User: What surface does this nanobody cover on its target, an arginase from Nitrospirota?

Target, possibly a single domain: MAIIFSIGVSADRTDRRQILPFESELRGYFRGLSSLKGILPTGLTDLDPYGDTRFEGERLLQLEQQVEGLLSILEPLYRQERLSAELEPPRVVGLERDPAGAPCGRAGALHFLTSLKDLSRQAREKNLPLLALGD

Starting nanobody: QVKLEESGGGLVQAGGSLRLSCAASGSTSSILLMGWFRQAPGKEREFVADIFWRRGSTYYADSVKGRFTIYRDNYKNTVYLQMNSLKPEDTAVYYCNAVSSSDGVRYWGQGTQVTVSS

Here is the predicted structure of the unmutated complex.
């Protein structure tokens, strides 16, 4: 079960060349992190994995701010050598390092957040919605 | 990792039909979507169609809507592209692709040539 972020005016009209998967394990990790750190990234934790969510206007700005907030907390946290098990992000299933070099674990979580920040910025600059599509 | 093998290309007269197939193997349990891009000589690779693996939702480039149909067989891990009312401008190498949720990577087939003669 995964969610796909993509820029476009509707679920049928997104740019399929540029998609960003969001794994359920990583979504669960962010939800657990909310409980432990008091961070409320509702744009990520409240997504419907069986439906579509539209980010534009104020909602898109809020998502960008939540992603930036997560990065500002997690980047220094992940520089620590030791973390409790609850603070360690999940590995991407089936790959320690893929042929294209996709990150996993701590690097994977930061890569996802950085990618989503960039995709959100692109949507805002193009004046187009960012959609989260459940599958 | 996912490996993709295309088949079904060939030479056809304008107005004709072809069906392309793409079989996925390897780590297929994580496939989010599969689809087709194409590239004509001297042009950039362009999107043709894709299908979300679990929902079955389909998306088409405007240039092929109404003429091409994408569908899947989950048991065979195979996607099909039915191409009807073919035109010379559909001549291209057609590339199957799949996006994997487990690594976020888009995998590509080696391509199959479709040539539409006048």
């Amino acid at each position: 079960m995964a969610i796909i972020f993509s820029i476009g005016v509707s679920a049928d009209r997104t740019d399929r060349r540029q998609i960003l998967p969001f794994e359920s394990e990583l979504r669960g990790y962010f939800r657990g992190l909310s409980s432990l750190k008091g961070i409320l990234p509702t744009g990520l934790t409240d997504l419907d994995p069986y439906g579509d969510t539209r980010f534009e206007g104020e909602r898109l700005l809020q998502l960008e701010q939540q992603v930036e907030g997560l990065l500002s907390i997690l980047e220094p946290l992940y520089r620590q050598e030791r973390l409790s098990a609850e603070l360690e992000p999940p590995r991407v299933v089936g790959l320690e390092r893929d042929p294209a070099g996709a990150p996993c674990g701590r690097a994977g979580a930061l890569h996802f957040l950085t990618s989503l920040k960039d995709l959100s910025r692109q949507a805002r600059e193009k004046n187009l919605p960012l959609l989260a599509l459940g599958d | 990792q996912v490996k993709l093998e295309e088949s079904g290309g060939g030479l056809v007269q304008a107005g004709g039909s072809l069906r392309l197939s793409c079989a996925a193997s390897g780590s297929t349990s994580s496939i989010l979507l599969m689809g087709w891009f194409r590239q004509a000589p001297g042009k950039e690779r362009e999107f043709v169609a894709d299908i979300f693996w679990r929902r079955g939702s389909t998306y088409y480039a405007d240039s092929v809507k109404g003429r091409f149909t994408i569908y899947r067989d989950n048991y065979k891990n195979t996607v099909y592209l039915q191409m009807n009312s073919l035109k010379p401008e559909d001549t291209a190498v057609y590339y199957c692709n799949a996006v994997s949720s487990s690594d976020g990577v888009r995998y590509w087939g080696q391509g199959t040539q479709v040539t539409v003669s006048s």

Expert: It covers an arginine-rich loop carrying target R13, R16 and R17, a hydrophobic patch around target I4, P21 and L133, and the target's C-terminus. All structures and binding outcomes here are computed, with nothing measured. Numbering is sequential along each chain and follows no antibody scheme. Each step is compared with the incumbent, the best design so far.

User: What does Y to D at position 107, in CDR3, do?

Expert: The modelled interface improves, and the substitution is kept. Neither residue makes a lasting contact with the target, so the contacts leave the gain unexplained.

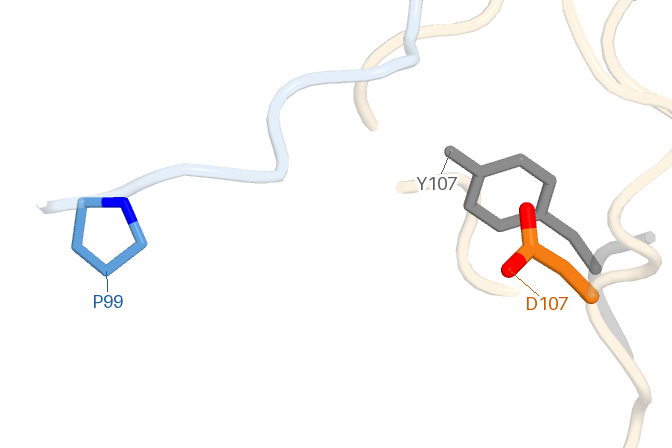
Y to D at position 107 near target P99, with the old side chain gray, the new one orange and target residues blue. Here and below, any dashes link polar atoms that lie close in one sampled model; the text counts only contacts that most of the models share.

User: What about D to N at position 50 with Y to R at position 59, both in CDR2?

Expert: The pair is predicted to bind far worse and is dropped. Binder D50 forms a salt bridge with target R16, and binder Y59 rests against target A11 and R16, whereas the variant cannot be placed reliably. Removing a negative charge and adding a positive one beside an arginine may be unfavorable.

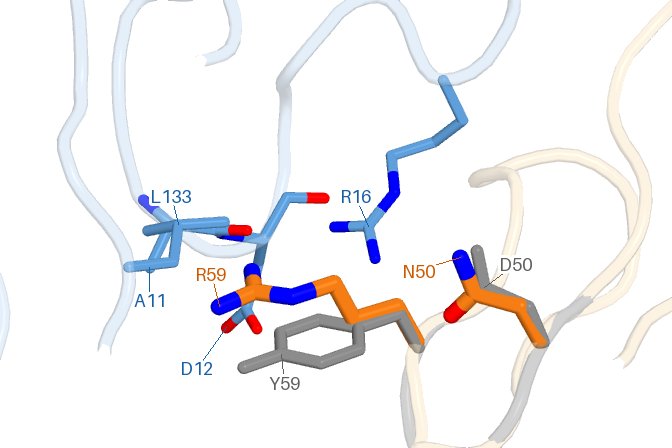
D to N at position 50 and Y to R at position 59, overlaid on the earlier pose, with target A11, D12 and R16.

User: And Y to A at position 59?

Expert: It comes out ahead in the prediction and becomes the incumbent. The ring's packing against target A11 and R16 gives way to alanine against target D12. A small side chain may let this loop settle more comfortably.

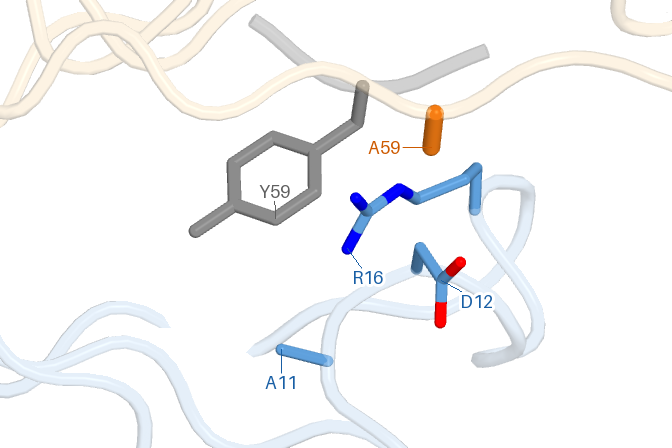
Y to A at position 59, with target A11, D12 and R16.

User: How does D to N at position 103, in CDR3, fare?

Expert: Predicted binding is about the same, so aspartate stays. The salt bridge to target R97 is exchanged for packing on target L95 and H111, while binder S101 gains contact with target E23. These changes may offset each other.

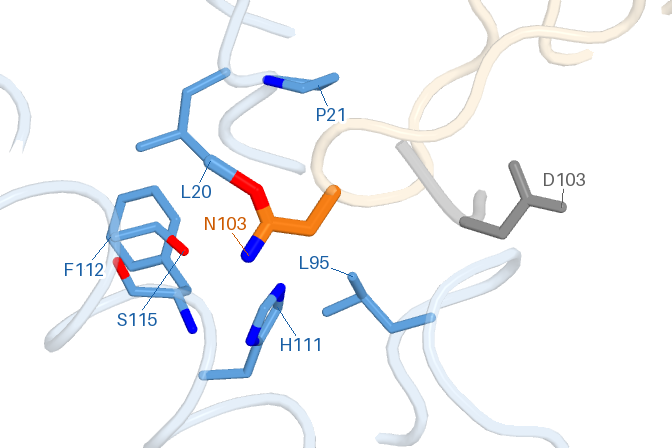
D to N at position 103, with the old binder overlaid on the new pose, near target L95 and H111.

User: What happens with D to P at position 50?

Expert: The modelled interface deteriorates sharply, and the incumbent stands. No dependable pose emerges. Proline cannot reproduce the salt bridge to target R16 and may also distort the binder's backbone.

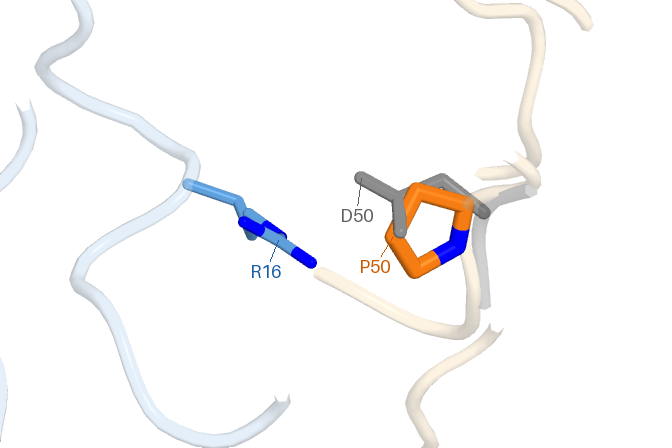
D to P at position 50, overlaid on the earlier pose, with target R16.

User: And F to L at position 52 with A to I at position 59, in CDR2?

Expert: This is expected to reduce affinity and is not kept. Binder F52 lies against target I4, L133 and D135, whereas leucine only grazes target I4 and R16. Isoleucine touches target D12 and adds R16. Lost aromatic packing or renewed bulk at position 59 could be responsible.

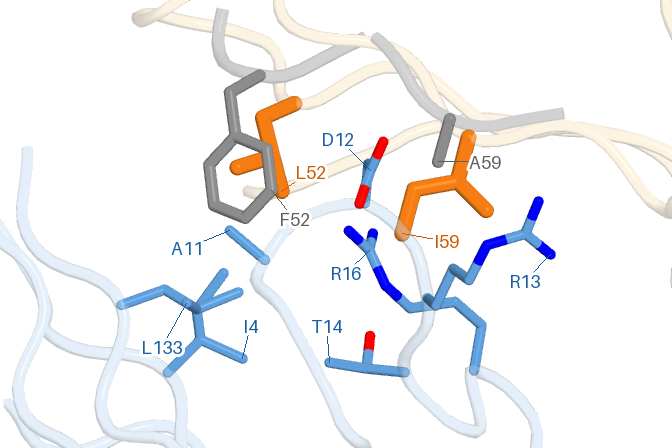
F to L at position 52 and A to I at position 59, with target I4, D12, R16 and L133.

User: Does R to K at position 55, in CDR2, matter?

Expert: The two are about level by the score, and arginine remains. Lysine preserves the salt bridge to target D52 and the hydrogen bonds with target G134 and D135, adding packing on the latter. Either positive side chain seems to suit this acidic spot.

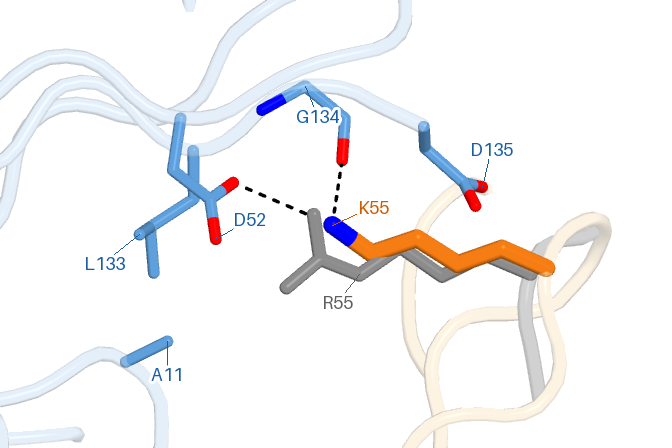
R to K at position 55, with target D52, G134 and D135.

User: What about D to S at position 103?

Expert: The prediction hardly moves, so the incumbent stays. Serine gives up the salt bridge to target R97 and merely brushes target G94 and L95. Binder F37 and S101 gain packing on target R16 and E23 respectively, perhaps compensating.

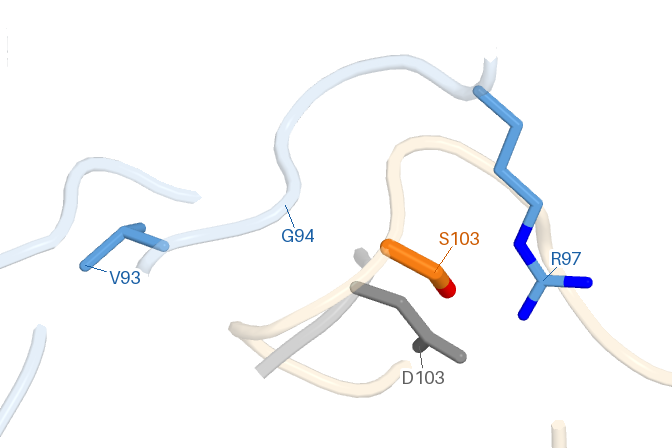
D to S at position 103, with target V93, G94 and R97.

User: And D to E at position 103?

Expert: Expected affinity is essentially unchanged, and glutamate is not adopted. Despite retaining the charge, it leaves target R97 and lies against target L95, while binder S101 hydrogen-bonds to target E23. That salt bridge appears dispensable.

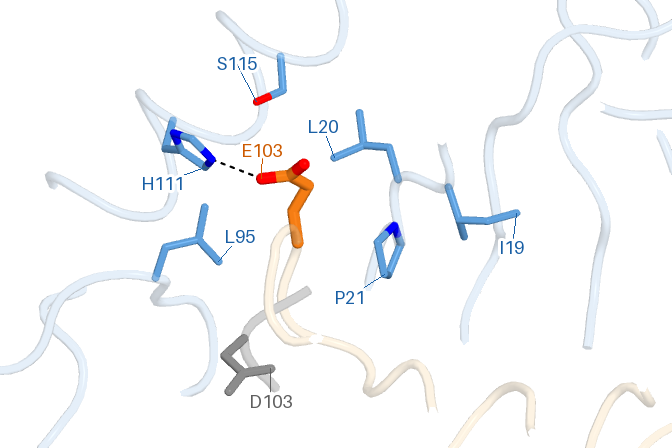
D to E at position 103, with the old binder overlaid on the new pose, near target L95 and H111.

User: What comes of D to Y at position 50 with R to K at position 106, in CDR3?

Expert: The variant is far inferior by the score and is discarded. In the incumbent, binder D50 pairs with target R16, and binder R106 hydrogen-bonds to that residue's backbone. The variant's placement is uncertain. Losing the acid is a plausible cause, though lysine's share cannot be separated.

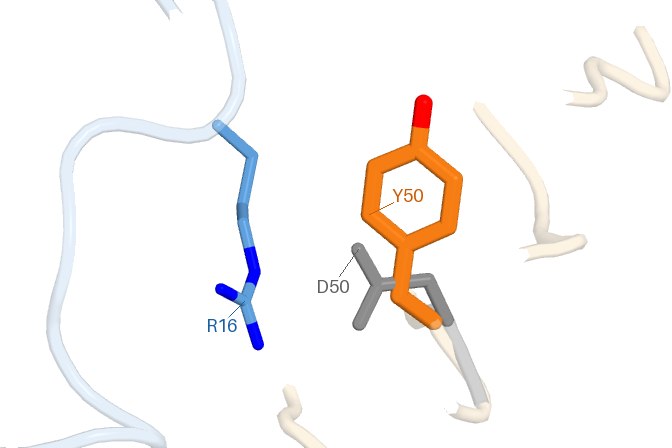
D to Y at position 50, overlaid on the earlier pose, with target R16.

User: How about F to S at position 52?

Expert: It is predicted to bind worse, so phenylalanine stays. Serine hydrogen-bonds to target D135 but loses the packing on target I4 and L133. A polar contact apparently cannot replace a ring covering this hydrophobic patch.

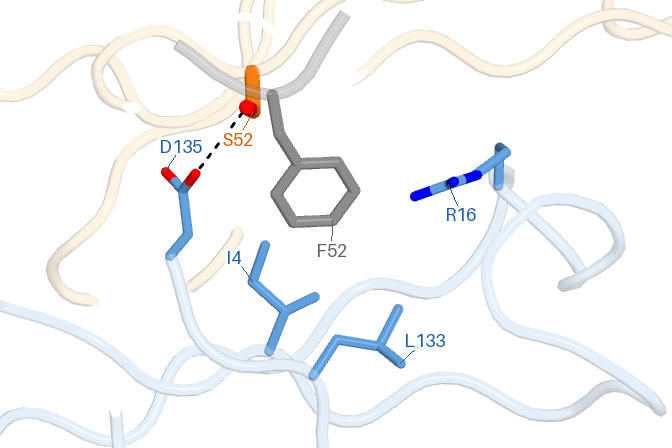
F to S at position 52, with target I4, L133 and D135.

User: And L to H at position 32, in CDR1, with F to Y at position 52?

Expert: Together they come out behind in the prediction, and neither is kept. Histidine retains target P21 and hydrogen-bonds to target E23, but loses target A2 and I4. Tyrosine retains target I4 and L133, trading D135 for packing and a hydrogen bond with target R16. Added polarity may suit the patch poorly, but neither substitution is isolated.

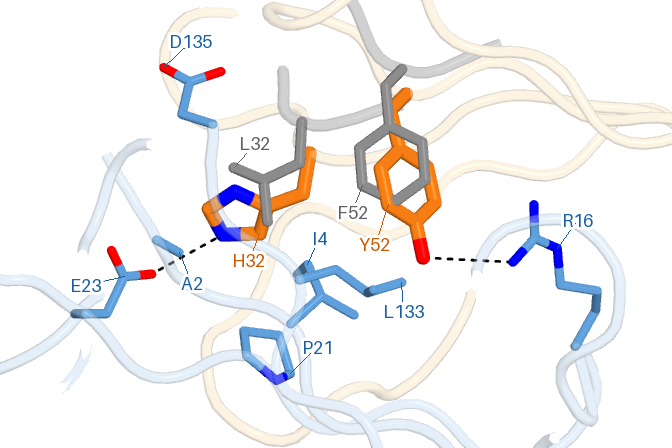
L to H at position 32 and F to Y at position 52, with target I4, R16, P21 and E23.

User: What of F to R at position 52 with G to Y at position 104, in CDR3?

Expert: The modelled interface deteriorates, leaving the incumbent in place. Arginine exchanges the ring's packing for a salt bridge to target D52 and a hydrogen bond to the backbone of target G134. Where glycine skims target P21, tyrosine meets target L95 and H111. Binder L32 also loses target P21. Reduced cover of the hydrophobic patch may outweigh the new contacts.

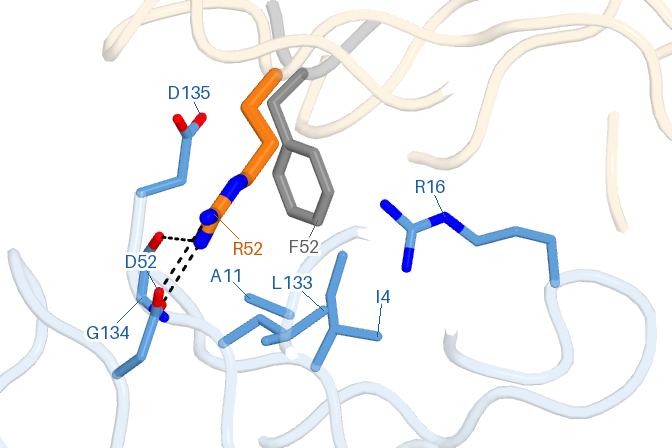
F to R at position 52, with target I4, D52, L133 and G134.

User: What does L to I at position 32 do?

Expert: It roughly ties in the prediction, and leucine is retained. Both isomers sit against target A2, I4 and P21, suggesting that either aliphatic shape fits.

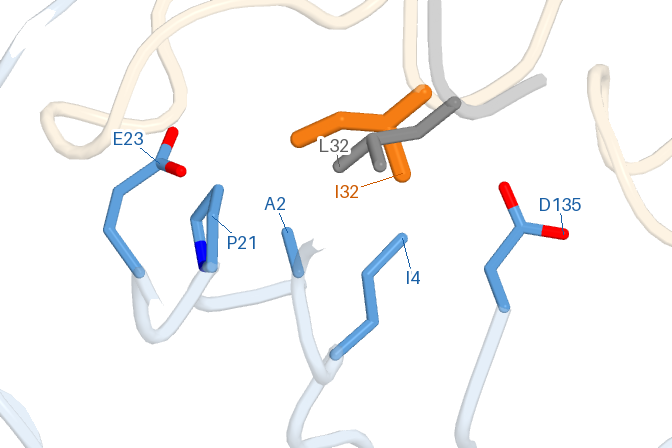
L to I at position 32, with target A2, I4 and P21.

User: And D to E at position 50?

Expert: This is expected to reduce affinity greatly and is rejected. Although the charge survives, no reliable pose does. Aspartate both packs and pairs with target R16, and glutamate is a methylene longer, so the site probably demands precise reach as well as charge.

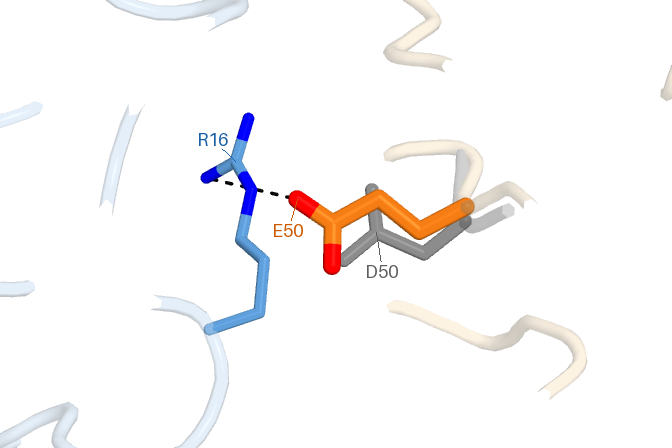
D to E at position 50, with target R16.

User: How about L to Y at position 33, in CDR1, with S to R at position 102, in CDR3?

Expert: The pair falls far behind in the prediction and is dropped. Binder L33 lightly touches target I4 and I19, as binder S102 does target E23 and V93. Either larger replacement could crowd the interface, but the variant's pose is too uncertain to tell.

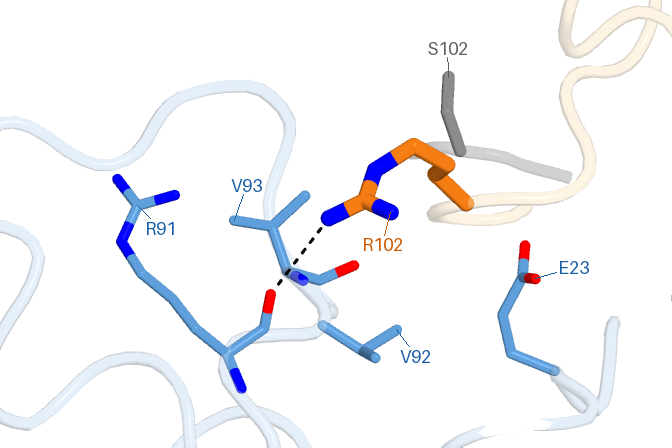
S to R at position 102, with target E23, V92 and V93.

User: And L to A at position 33 with S to R at position 102?

Expert: This design is predicted to bind better and becomes the incumbent. Alanine makes no persistent target contact, and arginine only skims target P21, V92, V93 and G94. Binder F52 gains target R16 and I19 while losing D135, and binder L32 loses target A2 and P21. The previous variant differs only at position 33, which implicates tyrosine in that setback. A small residue there may let the neighbouring ring reseat, but the gain cannot be assigned to either substitution alone.

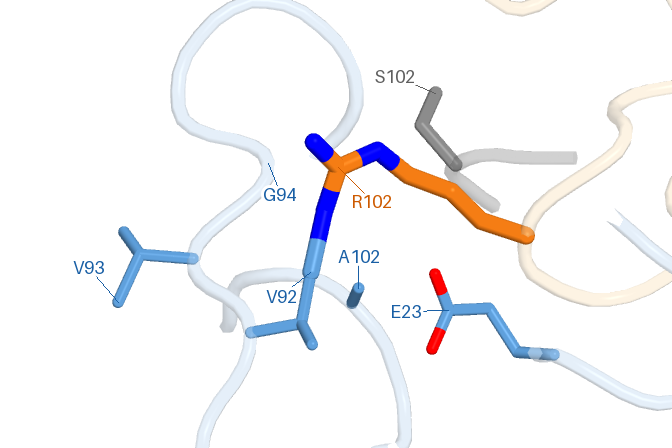
S to R at position 102, with target E23, V92, V93 and G94.

User: Which design is best overall?

Expert: The incumbent, carrying L to A at position 33, Y to A at position 59, S to R at position 102 and Y to D at position 107. It is far superior to the start by the score, though confidence in its modelled interface is moderate.

Final sequence: QVKLEESGGGLVQAGGSLRLSCAASGSTSSILAMGWFRQAPGKEREFVADIFWRRGSTAYADSVKGRFTIYRDNYKNTVYLQMNSLKPEDTAVYYCNAVSSRDGVRDWGQGTQVTVSS

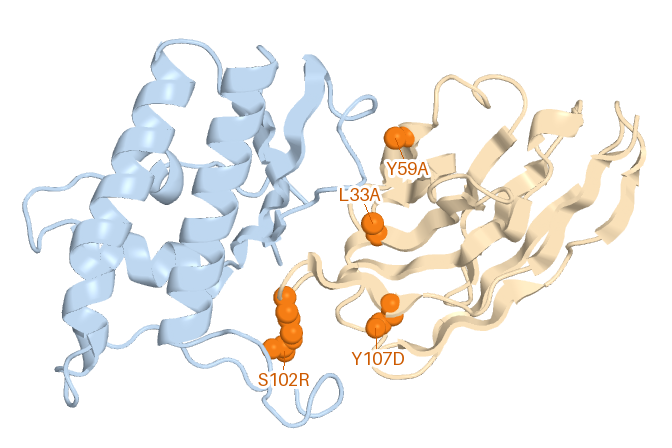
The final complex, with the target pale blue, the binder pale orange and side chains that differ from the start as orange spheres.

User: What does this target want from a binder?

Expert: The predictions favor a close fit around target R16, with binder D50 supplying the salt bridge, binder F47 and F52 packing alongside, and binder R106 holding its backbone. Every variant replacing that aspartate fares far worse in the prediction, even with glutamate.

Over the hydrophobic patch at target I4, they favor phenylalanine at binder position 52 and leucine or isoleucine at 32. Arginine or lysine at binder position 55 suits target D52 and the C-terminus. Alanine is favored at binder position 59, and at 33 when accompanied by arginine at 102. Aspartate at 107 helps the prediction without an evident contact, while position 103 tolerates several polar residues.

The predictions argue against replacing binder D50, putting a bulky ring at position 33, or trading the packing of binder F52 for hydrogen bonds or a salt bridge.